The target is a PD(D/E)XK endonuclease domain-containing protein from Corallococcus.

Target sequence: MMESHSGTNPDSQPRFDFAIHDRKGQTKALVQVKARLGTTRGWAAKYWLKLDALGQRPNADYFLLVTPEKLYVWKIARAKTEGTPTRVLDTSVVLNSYFKRLGTGPEGIKPLAFNMLVGAWLDDLTTAASPGTENEELARTGLLRAIAGGAIREEPV

Starting minibinder sequence: MTKEEQKKVMREQRDNLLSLFSNKEVRKTIRKLFYYYIKFVETGDIKYLYRFKRTFRKLYKLEFSLPPADSKKLLQNYKKILDSFEEVINS

The two are predicted to dock like this:
């Protein structure tokens, strides 16, 4: 196979779980899902800095790192040298109704199920006429306006 | 478990789930869901994993438009289907 990157391999190329396009087809957000408990703002900052150091910085207006407990949002033009997220939200608030419908909580959800639940949520965000109160903080980032009328994508590399 | 045994179990799951619904769009989506599931088991081709995921989200959204009794039946089966598929992926 191709040896294209010193210290990297094709499996380490940036693959984000979802891309969100606006109604014109422009990529506005890239989303990574990690079914990992106990994450922190510091962990998220290190995750961002690692992507950046590997030349894998998300090429979009927004980056979302979604865990069962915390949702980390970067407005990429405002990314800080320390890599800290622009916003940190409580996933149990944002995804409450989705967890309830699936009949599971953050601690019990397996990776595939969590990925599906996030996908359902993102798809609804692109089609919603107005955000519910659970999405107010996310809306203040400008994300919901940026993706309105768009679509999500999951593509094999 | 062998691929043939896995496929047999999956077809049984599909048929059991289909027996619960008369709604045409729900039934069509369930058939497509299991088609991609079986195709992934047969081929290992990741395109079928992504097709399965997209089809599952469609099914998840169709549940909103169903009578409450049918919604409950789908909800009771979602986690089972997803957990079963996760074990296939991880085996």

All structures and changes in binding were predicted by computation, and none was measured.

## Round 1: position 64

The first mutation was F to L at position 64, in binder helix 3, where phenylalanine lay against target R101. Computationally, the variant bound more favorably than the starting design and became the baseline. Leucine kept that contact, so an aromatic ring appeared unnecessary. Binder R57 also reached target A120, while binder K61 stopped packing against target D123.

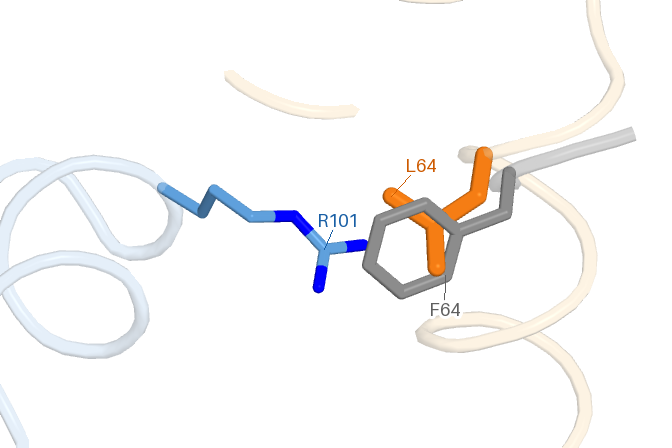
F to L at position 64, with the old side chain in gray, the new one in orange and target R101 in blue. Throughout, dashed lines are the polar contacts of just the one model drawn; only those that persist from model to model count as bonds in the text.

## Round 2: position 60

Next came Y to P at position 60, in helix 3. Tyrosine rested against target Y98, R101 and A120, with backbone hydrogen bonds to the first two. In the model, this variant behaved as a severely compromised binder. It could not be placed reliably on the target, probably because proline, lacking an amide hydrogen, disrupted the helix.

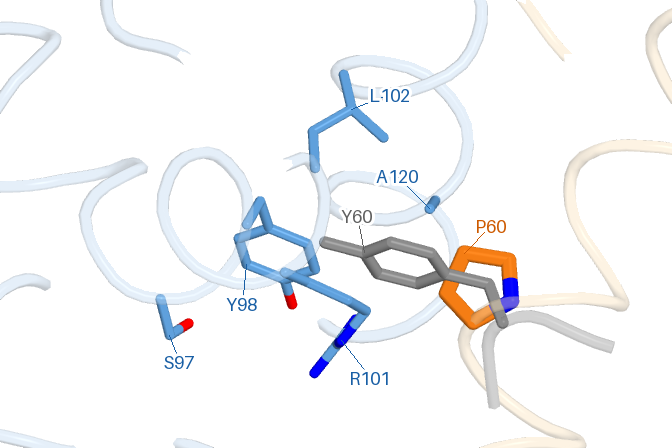
Y to P at position 60, with target Y98, R101 and A120.

## Round 3: position 57

R to Q at position 57 replaced a helix 3 arginine that touched target G119, A120 and I152 and formed a salt bridge with E154. According to the prediction, the variant bound worse than the baseline. Glutamine retained only the G119 contact, suggesting that arginine's charge, reach or both mattered.

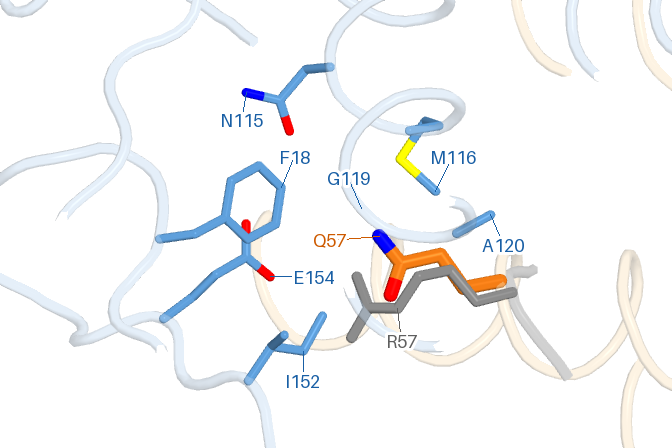
R to Q at position 57, near target G119, A120, I152 and E154.

## Round 4: position 60

Y to S at position 60 removed the ring that met target Y98, R101 and A120. Incorporating serine was predicted to leave affinity about the same, and tyrosine stayed. Serine only grazed R101, and binder F52, R57 and L64 each lost a contact. These losses did not explain why it was tolerated.

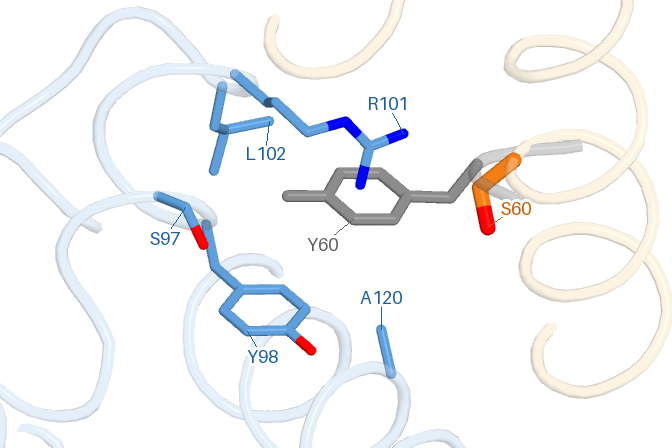
Y to S at position 60, beside target Y98, R101 and A120.

## Round 5: position 53

K to F at position 53 changed a helix 3 lysine that hydrogen-bonded to target N115 and lay against M116 and E154. The computed binding compared unfavorably with the baseline. Phenylalanine touched only target L112, and binder F52 lost target M116. The new hydrophobic contact apparently could not replace lysine's interactions.

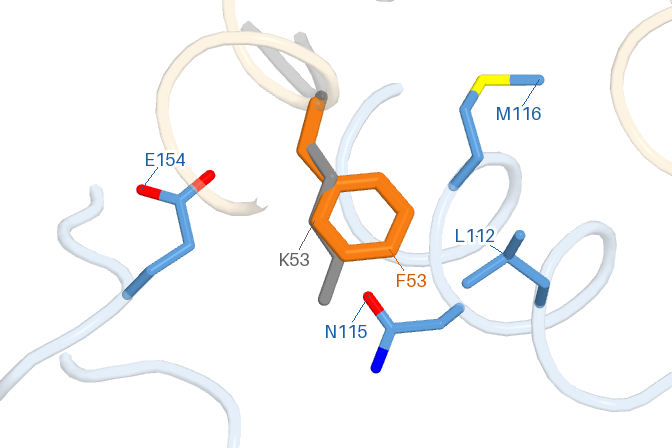
K to F at position 53, with target L112, N115, M116 and E154.

## Round 6: position 83

In helix 4, D to S at position 83 replaced an aspartate that leaned on target K110. The variant was modelled as a weaker binder than the baseline. Serine made no lasting contact. Binder K79 and E86 gained hydrogen bonds to the target backbone, but K79 left target T104. Losing an acidic neighbor for the positive K110 may have contributed.

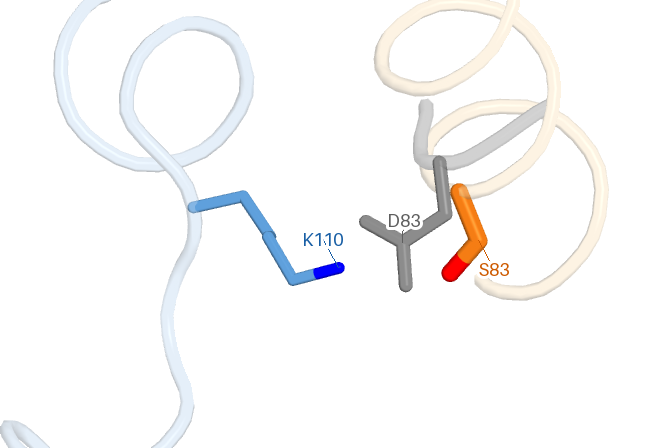
D to S at position 83, next to target K110.

## Round 7: position 75

L to Q at position 75 altered a helix 4 leucine that touched target R101. The prediction had this variant binding far better than the baseline, and it was carried forward. Glutamine still met R101, now joined by binder Y78, while binder I89 reached target L112. A polar amide may have suited the charged arginine's surroundings and let the helix settle more closely.

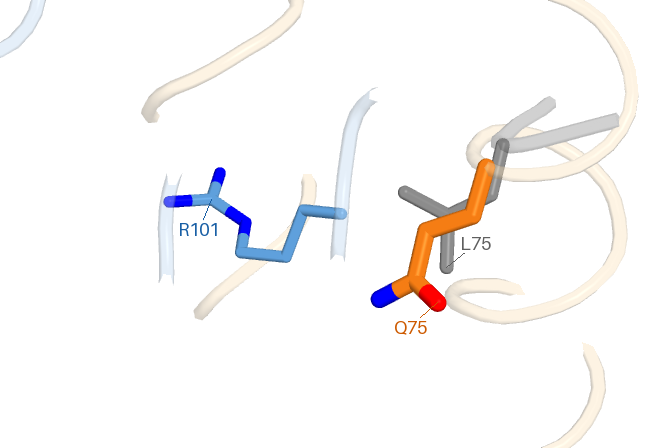
L to Q at position 75, beside target R101.

## Round 8: position 78

Y to Q at position 78 removed a helix 4 ring lying against target R101 and L102. Incorporating glutamine was expected to reduce affinity sharply from the baseline. It merely brushed both residues, and binder R57 and I89 lost target I152 and L112, respectively. Tyrosine's broad face probably supplied packing that glutamine could not.

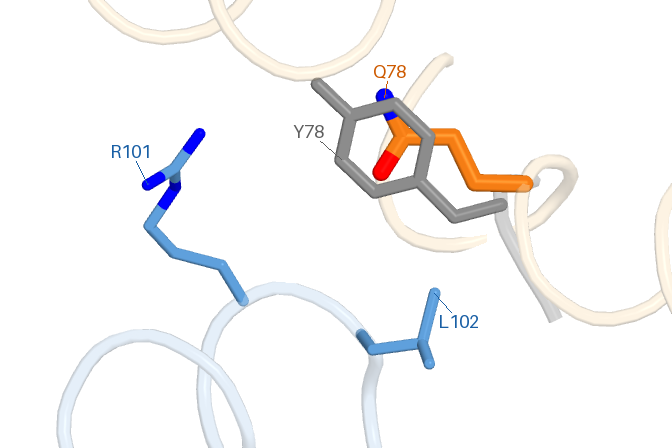
Y to Q at position 78, with target R101 and L102.

## Round 9: position 60

Y to F at position 60 took the hydroxyl off the ring that met target Y98, R101 and A120. Computationally, the variant bound comparably to the baseline and was not kept. Phenylalanine preserved the ring contacts but lost the hydrogen bond to the Y98 backbone, which therefore seemed dispensable.

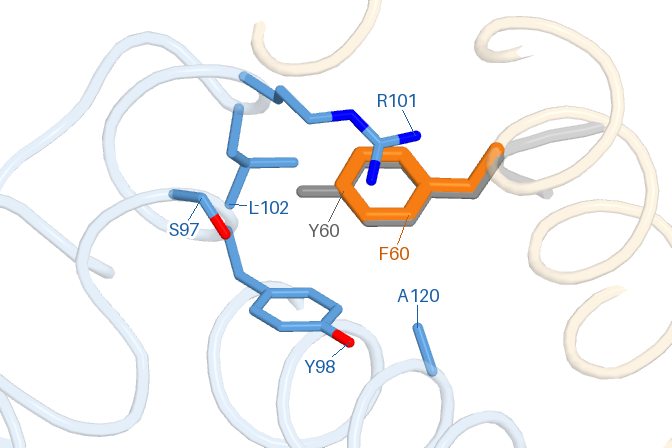
Y to F at position 60, near target Y98, R101 and A120.

## Round 10: position 60

Y to V at position 60 put a short, branched residue where tyrosine touched target Y98, R101 and A120. In the model, the variant behaved as a much poorer binder than the baseline. Only the backbone hydrogen bond to R101 remained at this position. Since serine had been tolerated on an earlier baseline, valine's poor fit to helices was a likelier cause than ring loss alone.

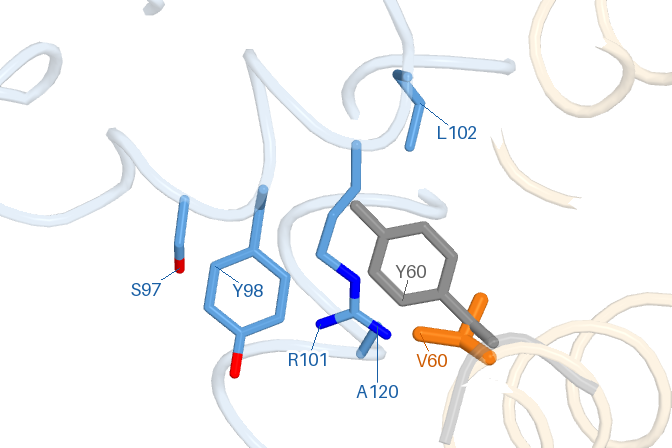
Y to V at position 60, with target Y98, R101 and A120.

## Round 11: position 52

F to L at position 52 changed a helix 3 residue that scarcely reached target M116. According to the prediction, the variant bound about as well as the baseline, which was retained. Leucine settled against M116, but binder F85 lost target L112, possibly offsetting the gain.

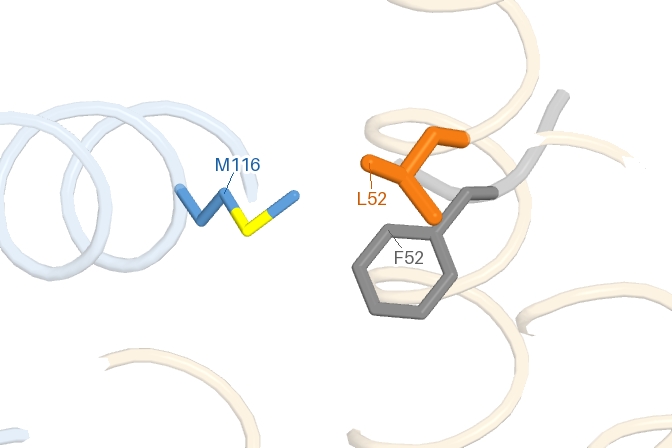
F to L at position 52, next to target M116.

## Round 12: position 53

K to F at position 53 was repeated on the newer baseline, where lysine formed a salt bridge with target E154 alongside its N115 and M116 contacts. Incorporating phenylalanine was again predicted to reduce affinity. The ring met target L112 and M116, and binder R54 paired with E154, but these apparently did not make up for lysine's polar bonds.

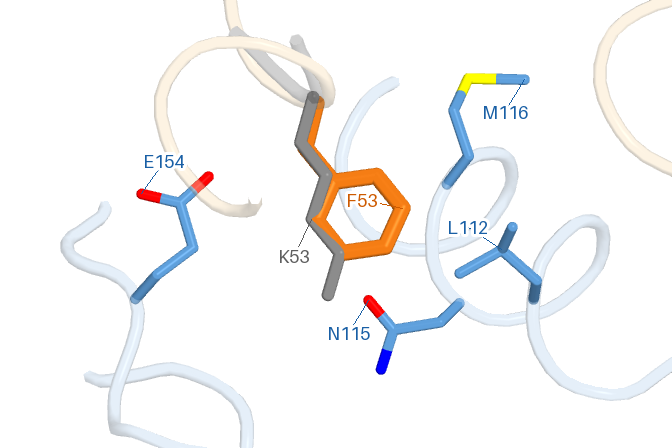
K to F at position 53, among target L112, N115, M116 and E154.

## Round 13: position 60

Y to Q at position 60 substituted a flexible amide for the ring against target Y98, R101 and A120. Computationally, the variant bound less favorably than the baseline. Glutamine only skimmed target M116 and A120, and binder L64 and Y78 lost R101, although contacts formed elsewhere. Serine had also shed contacts, so the difference between them remained unexplained.

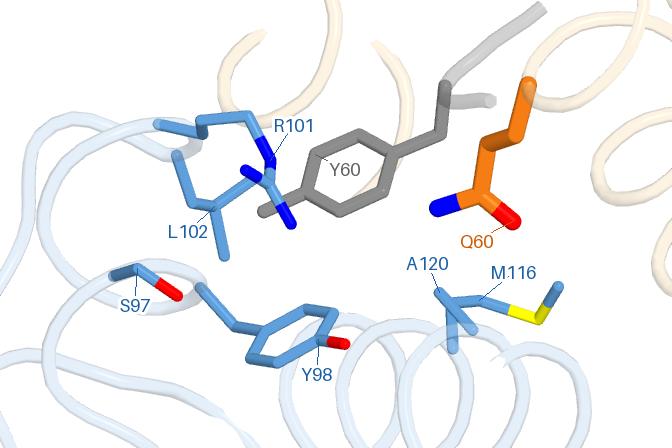
Y to Q at position 60, with target Y98, R101, M116 and A120.

## Round 14: position 82

L to N at position 82 replaced a helix 4 leucine seated against target A113 and M116. The variant was modelled as a far weaker binder than the baseline. Asparagine touched A113 and hydrogen-bonded to its backbone but lost M116, while binder K53 lost its packing and its bond to target N115. This hydrophobic patch probably needed a nonpolar partner.

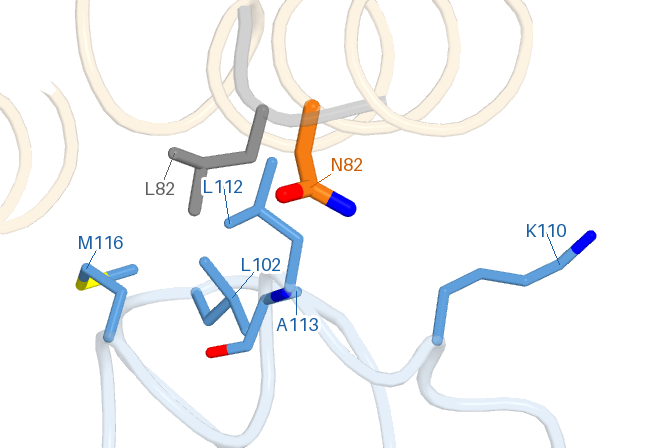
L to N at position 82, near target L112, A113 and M116.

## Round 15: position 75

Q to Y at position 75 enlarged the residue beside target R101. According to the prediction, the variant bound far worse than the baseline. Tyrosine touched target K100, R101 and L102 and hydrogen-bonded to the K100 backbone. However, binder Y78 and I89 lost the contacts gained in round 7, suggesting that the bulky ring shifted helix 4.

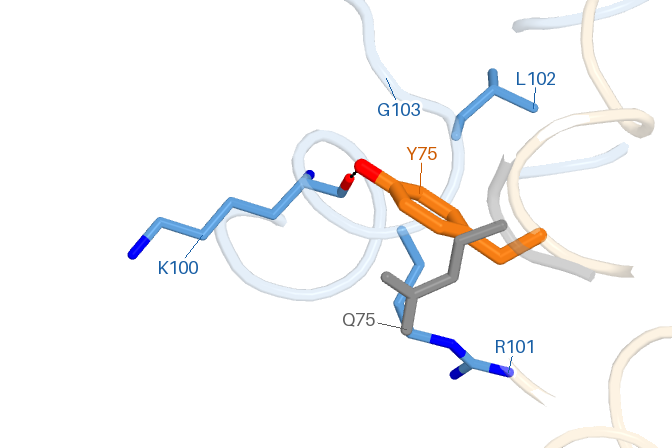
Q to Y at position 75, with target K100, R101 and L102.

## Round 16: position 83

D to Y at position 83 exchanged the aspartate against target K110 for a ring. Incorporating it left predicted affinity roughly unchanged, and aspartate stayed. Tyrosine met target I109, K110 and A113 and hydrogen-bonded to the G108 and K110 backbones. Contacts lost by binder R57, Y78 and K79 may have cancelled these gains. A negative charge thus seemed optional if other contacts replaced it.

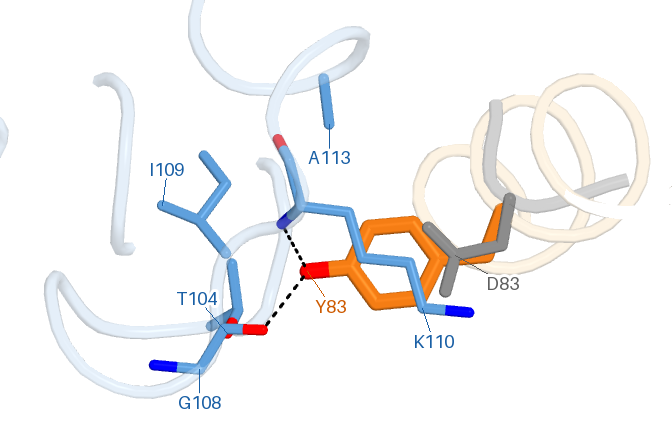
D to Y at position 83, beside target G108, I109, K110 and A113.

## Round 17: position 79

K to L at position 79 changed a helix 4 lysine that touched target T104. Computationally, the variant bound more favorably than the baseline and was kept. Leucine retained T104 and added target L102, a hydrophobic pairing that likely outweighed binder R57's lost contact with target I152.

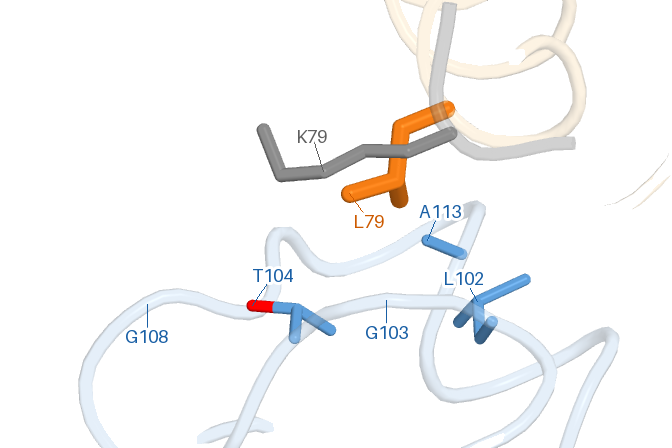
K to L at position 79, with target L102 and T104.

## The best design and what the target favored

The best design combined F to L at position 64, L to Q at position 75 and K to L at position 79. It was predicted to bind far better than the start, with a confidently modelled interface.

Final sequence: MTKEEQKKVMREQRDNLLSLFSNKEVRKTIRKLFYYYIKFVETGDIKYLYRFKRTFRKLYKLELSLPPADSKKLQQNYLKILDSFEEVINS

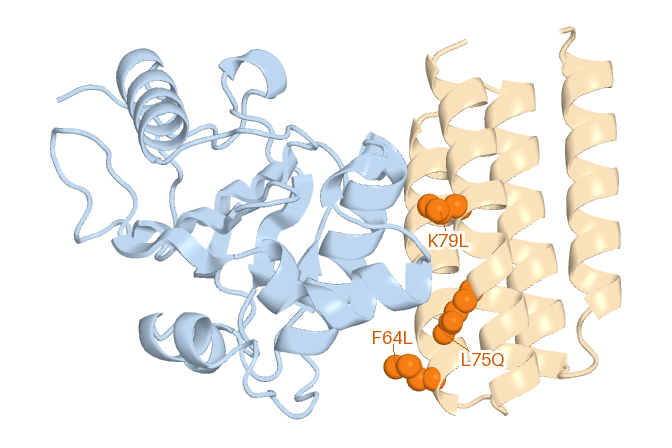
The final complex, with the target in pale blue, the binder in pale orange and side chains that differ from the start as orange spheres.

Binder helices 3 and 4 carried the interface. On helix 3, the predictions favored long, positive side chains at 53 and 57, facing target E154, and leucine over phenylalanine at 64. Position 60 accepted tyrosine, phenylalanine or serine. On helix 4, they favored polar glutamine at 75 and aromatic tyrosine at 78 beside target R101, with leucines at 79 and 82 covering target L102, A113 and M116. Position 83 accepted aspartate or tyrosine, both of which reached target K110.

The predictions argued against proline, valine or glutamine at 60, aromatic rings at 53 or 75, amides at 57, 78 or 82, and serine at 83. Extra contacts at one residue were no guarantee of better predicted binding, particularly when other residues lost theirs.